Target, Immunity protein 22 from Flavobacteriaceae (possibly a single domain of it): MTTKKIICVWIGTYNSEKEFYQEYLKFDYENEDEPTSQFGKDVELEYYDEDYIESWWFKKLEINNIIQNQDVLPDSQYFFEELISELKKRDLNALNFITFLFGEIGTYETNEMLFEYSGMRSTEKPVEFIFKKEYELL

Starting minibinder, 89 residues: SPPREFVKRTKRALLDEAMALSEKNGGKVNEAIFDQALDKIPAFKDEALREALKKALLKLNKDGKGVELYKVEQMIKPYLRRFADEQNR

Co-folded model of the target and the binder:
Amino acid sequence: MTTKKIICVWIGTYNSEKEFYQEYLKFDYENEDEPTSQFGKDVELEYYDEDYIESWWFKKLEINNIIQNQDVLPDSQYFFEELISELKKRDLNALNFITFLFGEIGTYETNEMLFEYSGMRSTEKPVEFIFKKEYELL
Amino acid sequence: SPPREFVKRTKRALLDEAMALSEKNGGKVNEAIFDQALDKIPAFKDEALREALKKALLKLNKDGKGVELYKVEQMIKPYLRRFADEQNR
Repeated sequence: MTTKKIICVWIGTYNSEKEFYQEYLKFDYENEDEPTSQFGKDVELEYYDEDYIESWWFKKLEINNIIQNQDVLPDSQYFFEELISELKKRDLNALNFITFLFGEIGTYETNEMLFEYSGMRSTEKPVEFIFKKEYELL
Repeated sequence: SPPREFVKRTKRALLDEAMALSEKNGGKVNEAIFDQALDKIPAFKDEALREALKKALLKLNKDGKGVELYKVEQMIKPYLRRFADEQNR
């Protein structure tokens, strides 16, 4: 069985860097009914493994800032060029974060729901789903 | 997956130690606190990984005022993932 991997990417706006990391992305494990983060609620994911998320908050989201961080992004060689192309189609002027969520299926499974994920049904959220790619490590 | 489990456990262990040590420093992590936290976790006996992390923390702490734990967490994740991937090739 071949291991399949996936990346999903969202962009958005959140006013405070500290609150973005400490509140927006934070799971509430004391809330047994809804432990997922507010980010999870906004993108309509009931759960995700928070060790498989990469989130970058900037004062202003610019493609150059994203390119400068390519080397620390896991598996970026498999998707980065396409992601940058997708970002160039958009006006990023009012945005300030980008979030990557990784998944895999095979010997081990994490975030496998991403393979069926097609974006949010609601369009009233401060976040936009912009990119999804399945890949395999060579 | 073993690489995923390594990153998850090692990250949590390091952050827990750094949090405890930072209490006397207003919740801020400086180079000494970070170095002490690294000493407590066996995985960081790898000198290349250890030095890369210390250099990255120094970069975050340019003003010398210490680094908040949430920033330390975001900083260490990609280094641990890269290290785990290299160990499993």

The site spans target helices (E17, K18, Y21, Q22, D71, V72), strands (I53, E54, F102) and loops (D49 to Y52, P74, Y108 to T110). The binder meets it mainly with helices 1 and 4. All structures and binding outcomes here are predictions, with no measurements behind them. Each mutant alters the baseline, the best binder so far.

Q: What's the predicted binding outcome of K to R at position 8 with R to E at position 81?

A: A reduction. In helix 1, K8 rests on target D51. In helix 4, R81 forms a salt bridge with target E54, hydrogen-bonds to the D51 backbone and touches P74. The mutant cannot be placed reliably. An acid facing E54 may be repelled, though the two mutations are not separated.

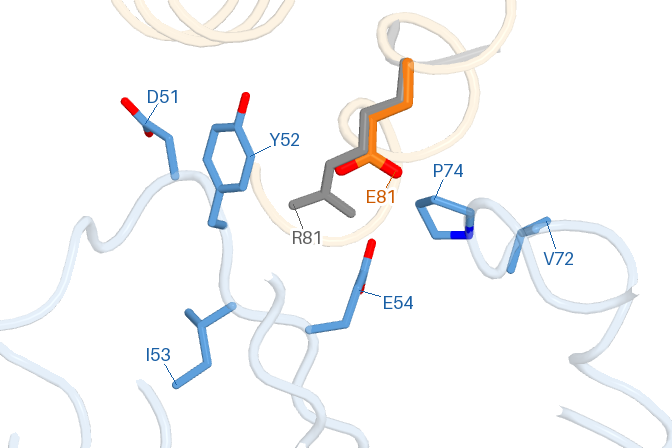
R to E at 81, overlaid on the baseline pose (old side chain gray, new orange), with target D51, E54 and P74 in blue. These views use one predicted model apiece and draw its polar contacts as dashes; a bond that most other predictions lack is treated as absent in the text.

Q: Would R to V at position 4 with K to H at position 8 make a stronger or weaker binding candidate?

A: Weaker, the prediction suggests. R4 pairs with target D49 and lies against Y52 and T110, while K8 meets D51. No clear binding mode emerges. Helix 1 may miss its long, positive side chains beside this acidic loop.

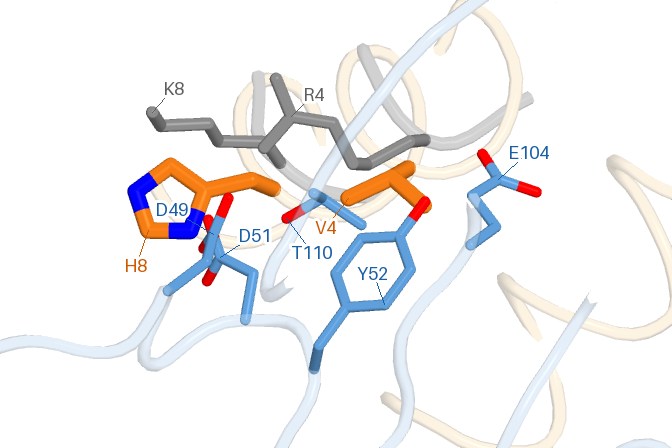
R to V at 4 and K to H at 8, overlaid near target D49, D51 and Y52.

Q: Is the mutant with Q to Y at position 74 and N to S at position 88 worse at binding than the baseline?

A: No, it is predicted to be better, and both mutations are kept. In helix 4, Q74 touches target Y21, and the larger tyrosine also reaches L25. Neither residue at 88 holds a steady contact. Binder R81 gains target F102, and R82 gains a hydrogen bond to the V72 backbone. Added packing may help, but neither mutation is isolated.

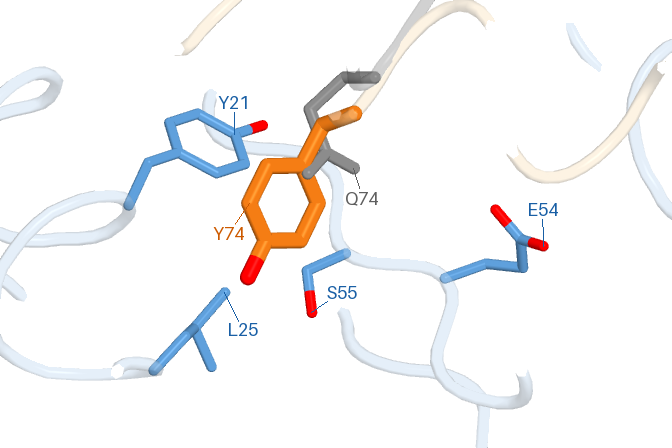
Q to Y at 74, with target Y21 and L25.

Q: What would you expect E to S at position 68 with P to M at position 78 to do to binding?

A: Probably weaken it greatly. Loop residue E68 pairs with target K18, and P78 in helix 4 nestles against target E54, V72 and P74. The mutant's placement is uncertain. Serine lacks the charge, and methionine may crowd proline's niche.

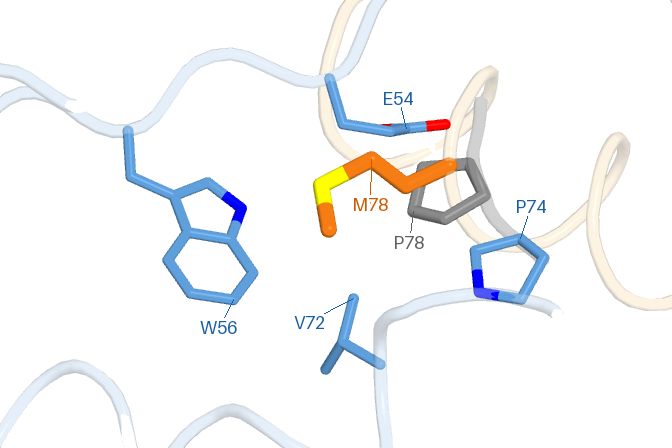
P to M at 78, overlaid near target E54, V72 and P74.

Q: How does Y to S at position 74 look for binding?

A: Very poor; predicted binding falls sharply. Tyrosine covers target Y21 and L25, whereas the serine mutant finds no dependable pose. Serine is probably too short to cover Y21.

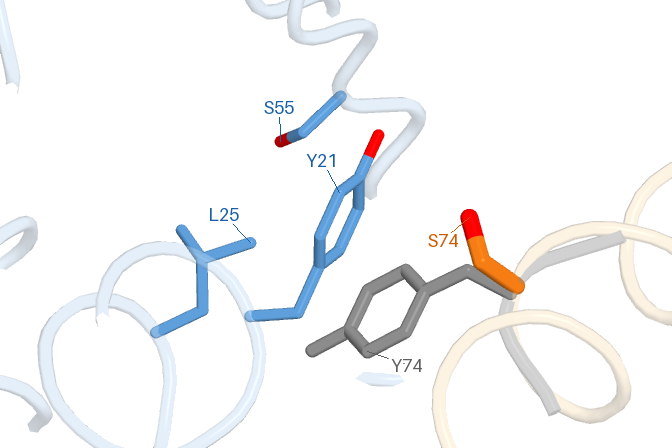
Y to S at 74, with target Y21 and L25.

Q: What's the computed outcome of Y to F at position 70 with R to Y at position 82?

A: A reduction in binding. In helix 4, Y70 lies against target K18, Y21 and Q22, and R82 hydrogen-bonds to the backbone of target D71 and V72. The new contacts are unresolved. Losing either the hydroxyl or arginine's hydrogen-bond donors could be responsible.

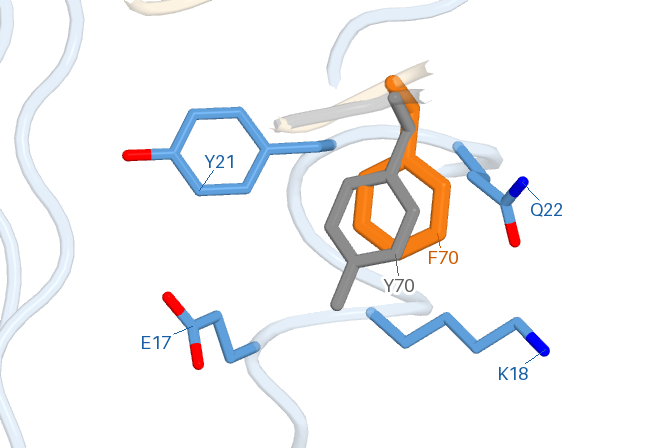
Y to F at 70, overlaid near target K18, Y21 and Q22.

Q: Would Y to E at position 74 make a stronger or weaker binder?

A: Much stronger, by prediction, and it becomes the baseline. Glutamate keeps target Y21 but gives up L25, so the contacts do not explain the gain. Its charge might steady helix 4 through the binder's own K71 and K77, each a turn away.

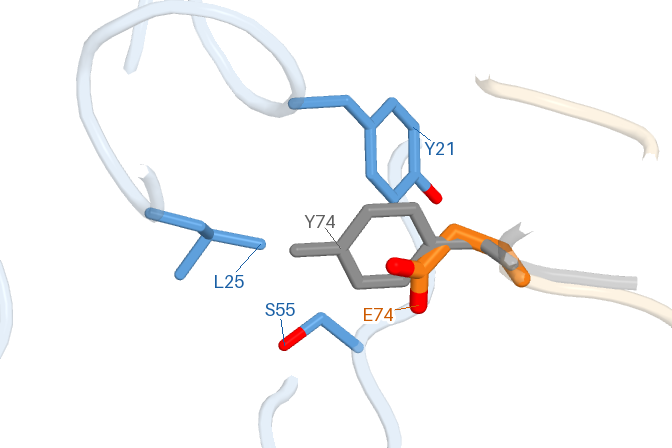
Y to E at 74, with target Y21 and L25.

Q: Is the mutant with Y to S at position 70 and P to T at position 78 worse at binding?

A: Yes, far worse as modelled. Y70 covers target K18, Y21 and Q22, and P78 fits against E54, V72 and P74. No convincing complex results. Small polar replacements plausibly weaken either patch of packing.

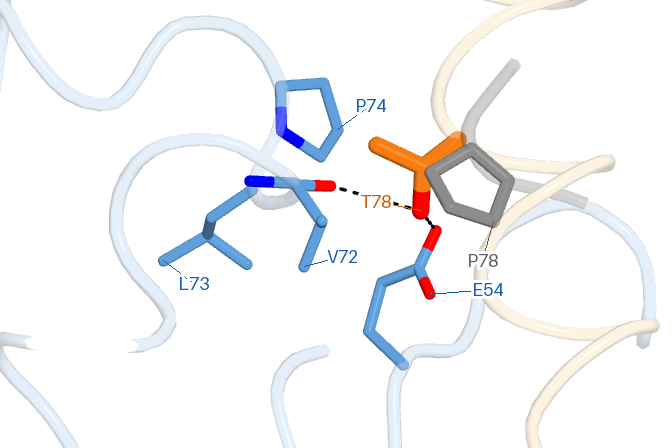
P to T at 78, with target E54, V72 and P74.

Q: What would you expect from E to F at position 74?

A: Probably much weaker binding. Phenylalanine keeps target Y21 and regains L25, as tyrosine did. Both rings trail glutamate, which suggests that its charge matters more than the extra packing.

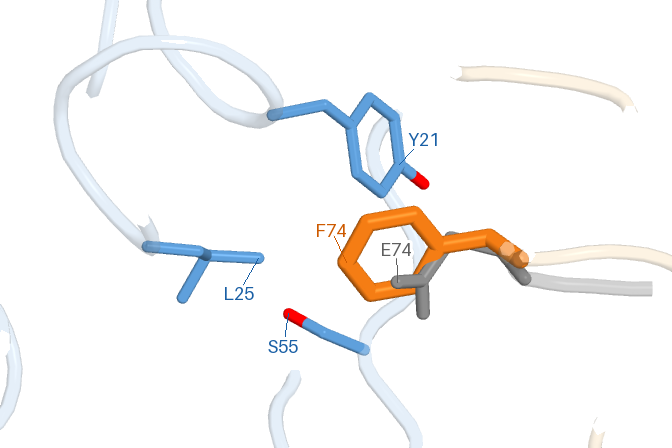
E to F at 74, with target Y21 and L25.

Q: How does R to Q at position 82 look?

A: Poor, with a large predicted loss of binding. Arginine's hydrogen bonds to the target backbone at D71 and V72 vanish, and the shorter, neutral glutamine makes no lasting contact. Binder Y70 gains target E17, but the binder's R4, P78 and D85 lose target E109, P74 and K5, respectively. R82 seems to help seat the whole binder.

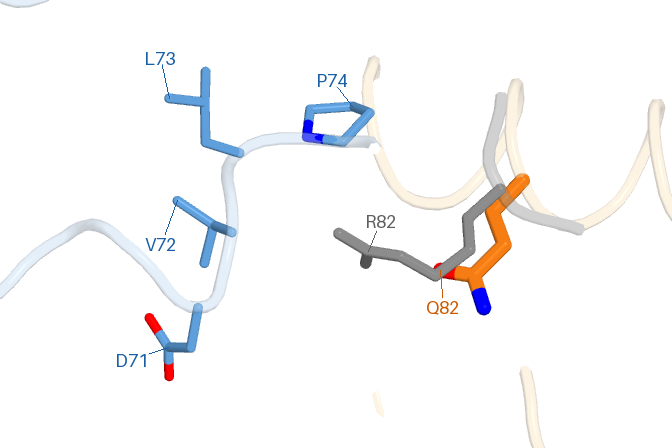
R to Q at 82, with target D71, V72 and P74.

Q: What's the predicted binding outcome of E to Q at position 68?

A: A large reduction. The salt bridge to target K18 dwindles to a glancing touch, and binder R4 loses its hydrogen bond to the target E109 backbone. The two side chains are nearly the same shape, so charge is the likely cause.

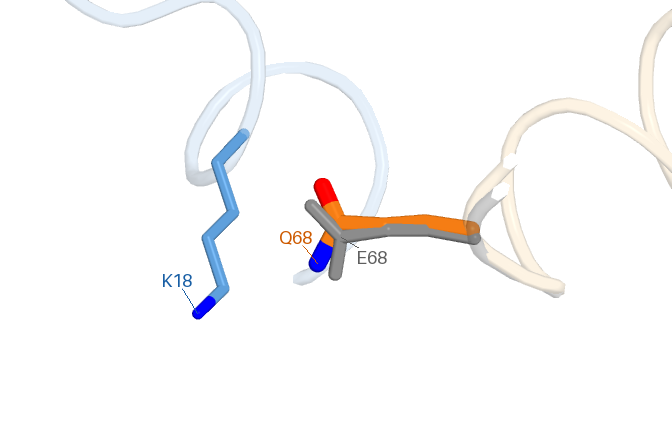
E to Q at 68, with target K18.

Q: Would R to H at position 4 with R to F at position 81 bind more strongly or more weakly?

A: Far more weakly, the prediction says. R4 pairs with target D49, and R81 pairs with E54 while resting on Y52 and F102. The mutant has no trustworthy pose. Rings could offer packing, but probably cannot replace the salt bridges.

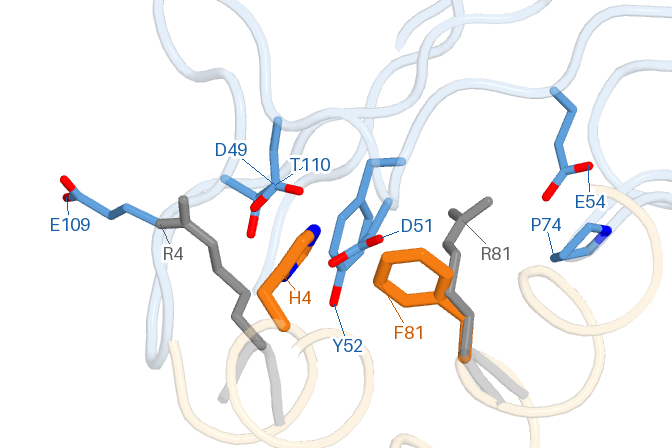
R to H at 4 and R to F at 81, overlaid near target D49, Y52 and E54.

Q: Is the mutant with E to S at position 74 and R to I at position 82 worse at binding?

A: Yes, it is predicted to be much worse, and its placement is unclear. Serine may fall short of target Y21, and isoleucine's side chain cannot make arginine's hydrogen bonds to target D71 and V72.

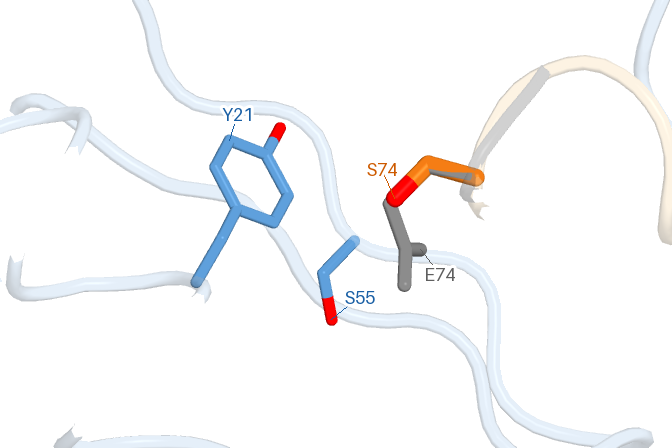
E to S at 74, overlaid near target Y21 and S55.

Q: What would you expect E to R at position 74 with S to G at position 88 to do?

A: Probably weaken binding severely. E74 rests on target Y21, while S88 only grazes Y108. No reliable arrangement appears. Reversing the charge may be costly, but glycine could also loosen the end of helix 4.

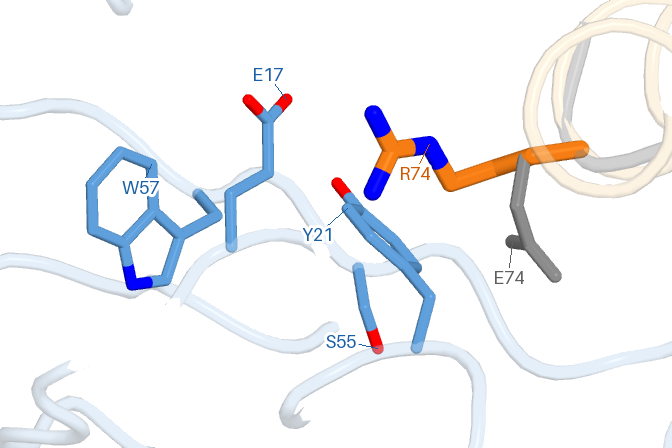
E to R at 74, overlaid near target E17 and Y21.

Q: How does R to Y at position 82 look on its own?

A: Very poor; modelled binding drops steeply, leaving no clear pose. Like glutamine, tyrosine lacks the positive, multi-donor tip that appears to suit the backbone carbonyls of target D71 and V72.

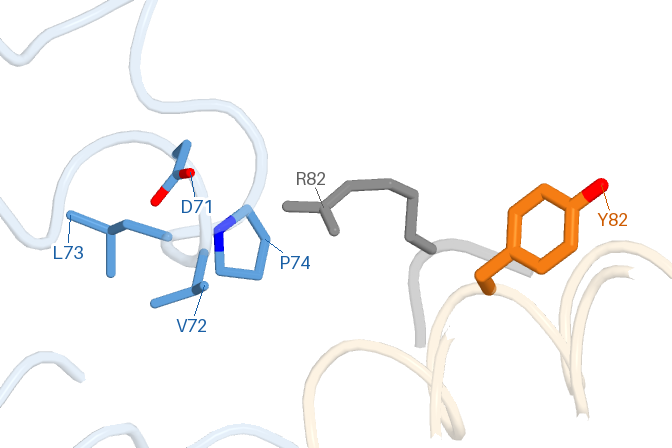
R to Y at 82, with target D71 and V72.

Q: What's the predicted outcome of E to F at position 74 with P to F at position 78?

A: A large reduction in binding, with the pose unresolved. Phenylalanine already fares badly alone beside target Y21. A second ring may overfill proline's spot against target E54, V72 and P74, though its share is unknown.

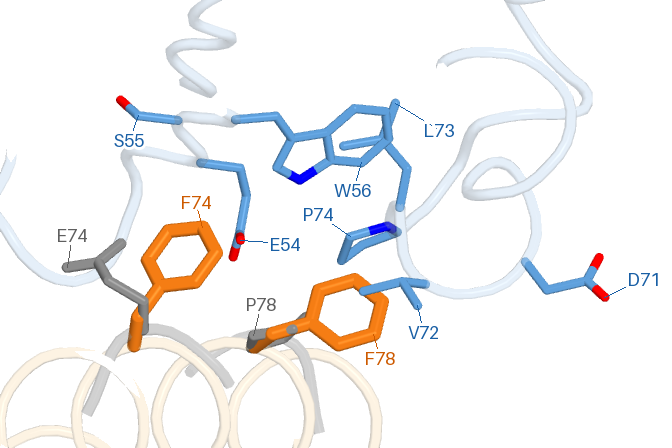
E to F at 74 and P to F at 78, overlaid near target E54, V72 and P74.

Q: Would P to Y at position 2 with R to V at position 81 be a stronger or weaker candidate?

A: Much weaker in predicted binding. P2, at the start of helix 1, lies on target Y108, and R81 reaches Y52, F102 and E54. The mutant docks uncertainly. Valine lacks arginine's reach and charge, while tyrosine might disturb the fit at Y108.

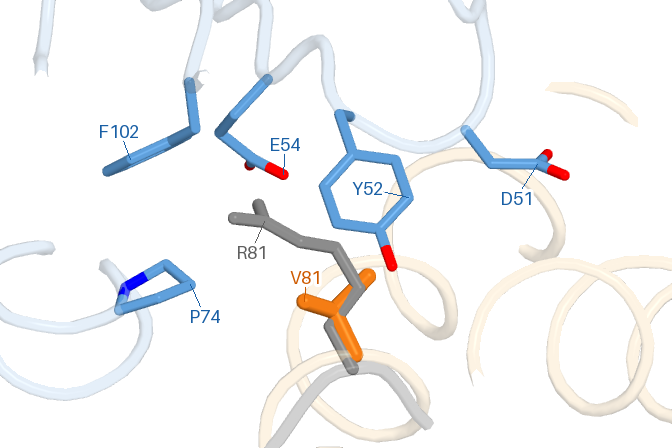
R to V at 81, with target Y52, E54 and F102.

Q: Is the mutant with V to T at position 7 and Y to F at position 70 worse at binding?

A: Yes, far worse by prediction, with no settled pose. V7 in helix 1 touches target D51, and Y70 meets K18, Y21 and Q22. Both mutations are conservative, and these contacts do not explain so large a loss.

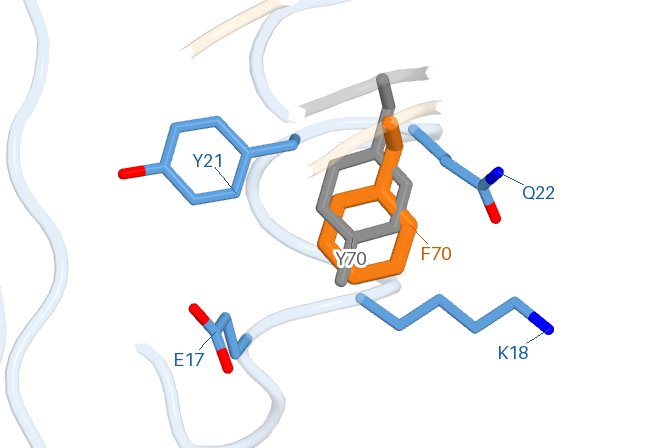
Y to F at 70, with target K18, Y21 and Q22.

Q: What would you expect from E to Q at position 68 with R to V at position 81?

A: Probably far weaker binding. The charges that pair with target K18 and E54 both go, and no credible pose remains. The mutation at 68 is damaging alone, so valine's contribution is uncertain.

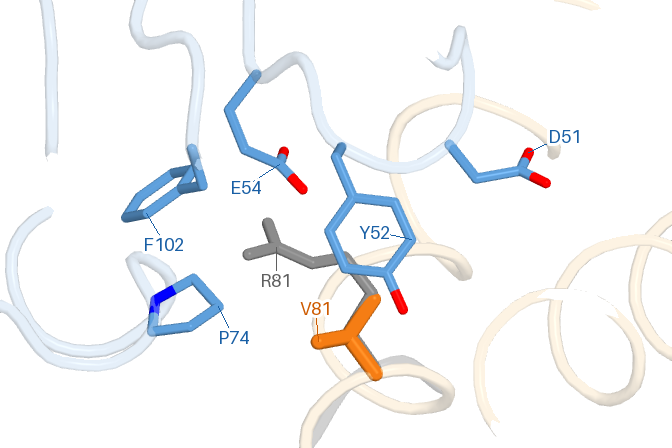
R to V at 81, overlaid near target Y52, E54 and F102.

The best design carries Q to E at position 74 and N to S at position 88. It has a confidently modelled interface and is predicted to bind far better than the start.

Final sequence: SPPREFVKRTKRALLDEAMALSEKNGGKVNEAIFDQALDKIPAFKDEALREALKKALLKLNKDGKGVELYKVEEMIKPYLRRFADEQSR

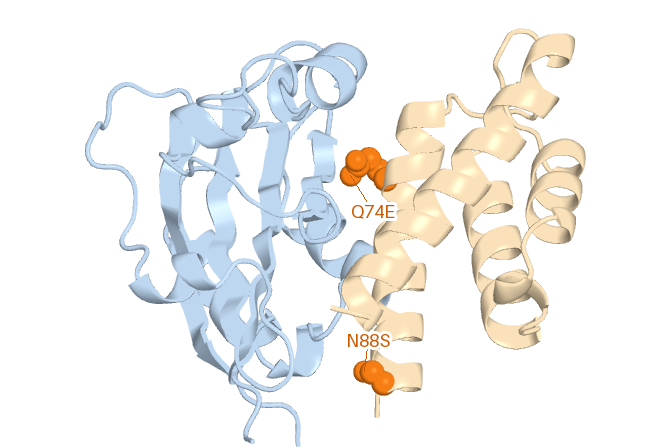
The final complex, target pale blue and binder pale orange, with side chains that differ from the start as orange spheres.

For this target, the predictions most clearly favor three binder residues, each tested alone: glutamate at 68 to pair with target K18, glutamate at 74 against Y21, and arginine at 82 to hydrogen-bond to the backbone of D71 and V72.

On evidence from paired mutations only, they also favor arginines at 4 and 81 facing target D49 and E54, tyrosine at 70 against the helix bearing Y21, and compact proline at 78 beside V72 and P74. They argue against removing the charges in these salt bridges, shrinking position 74 to serine, or trading its glutamate for a ring just to reach target L25.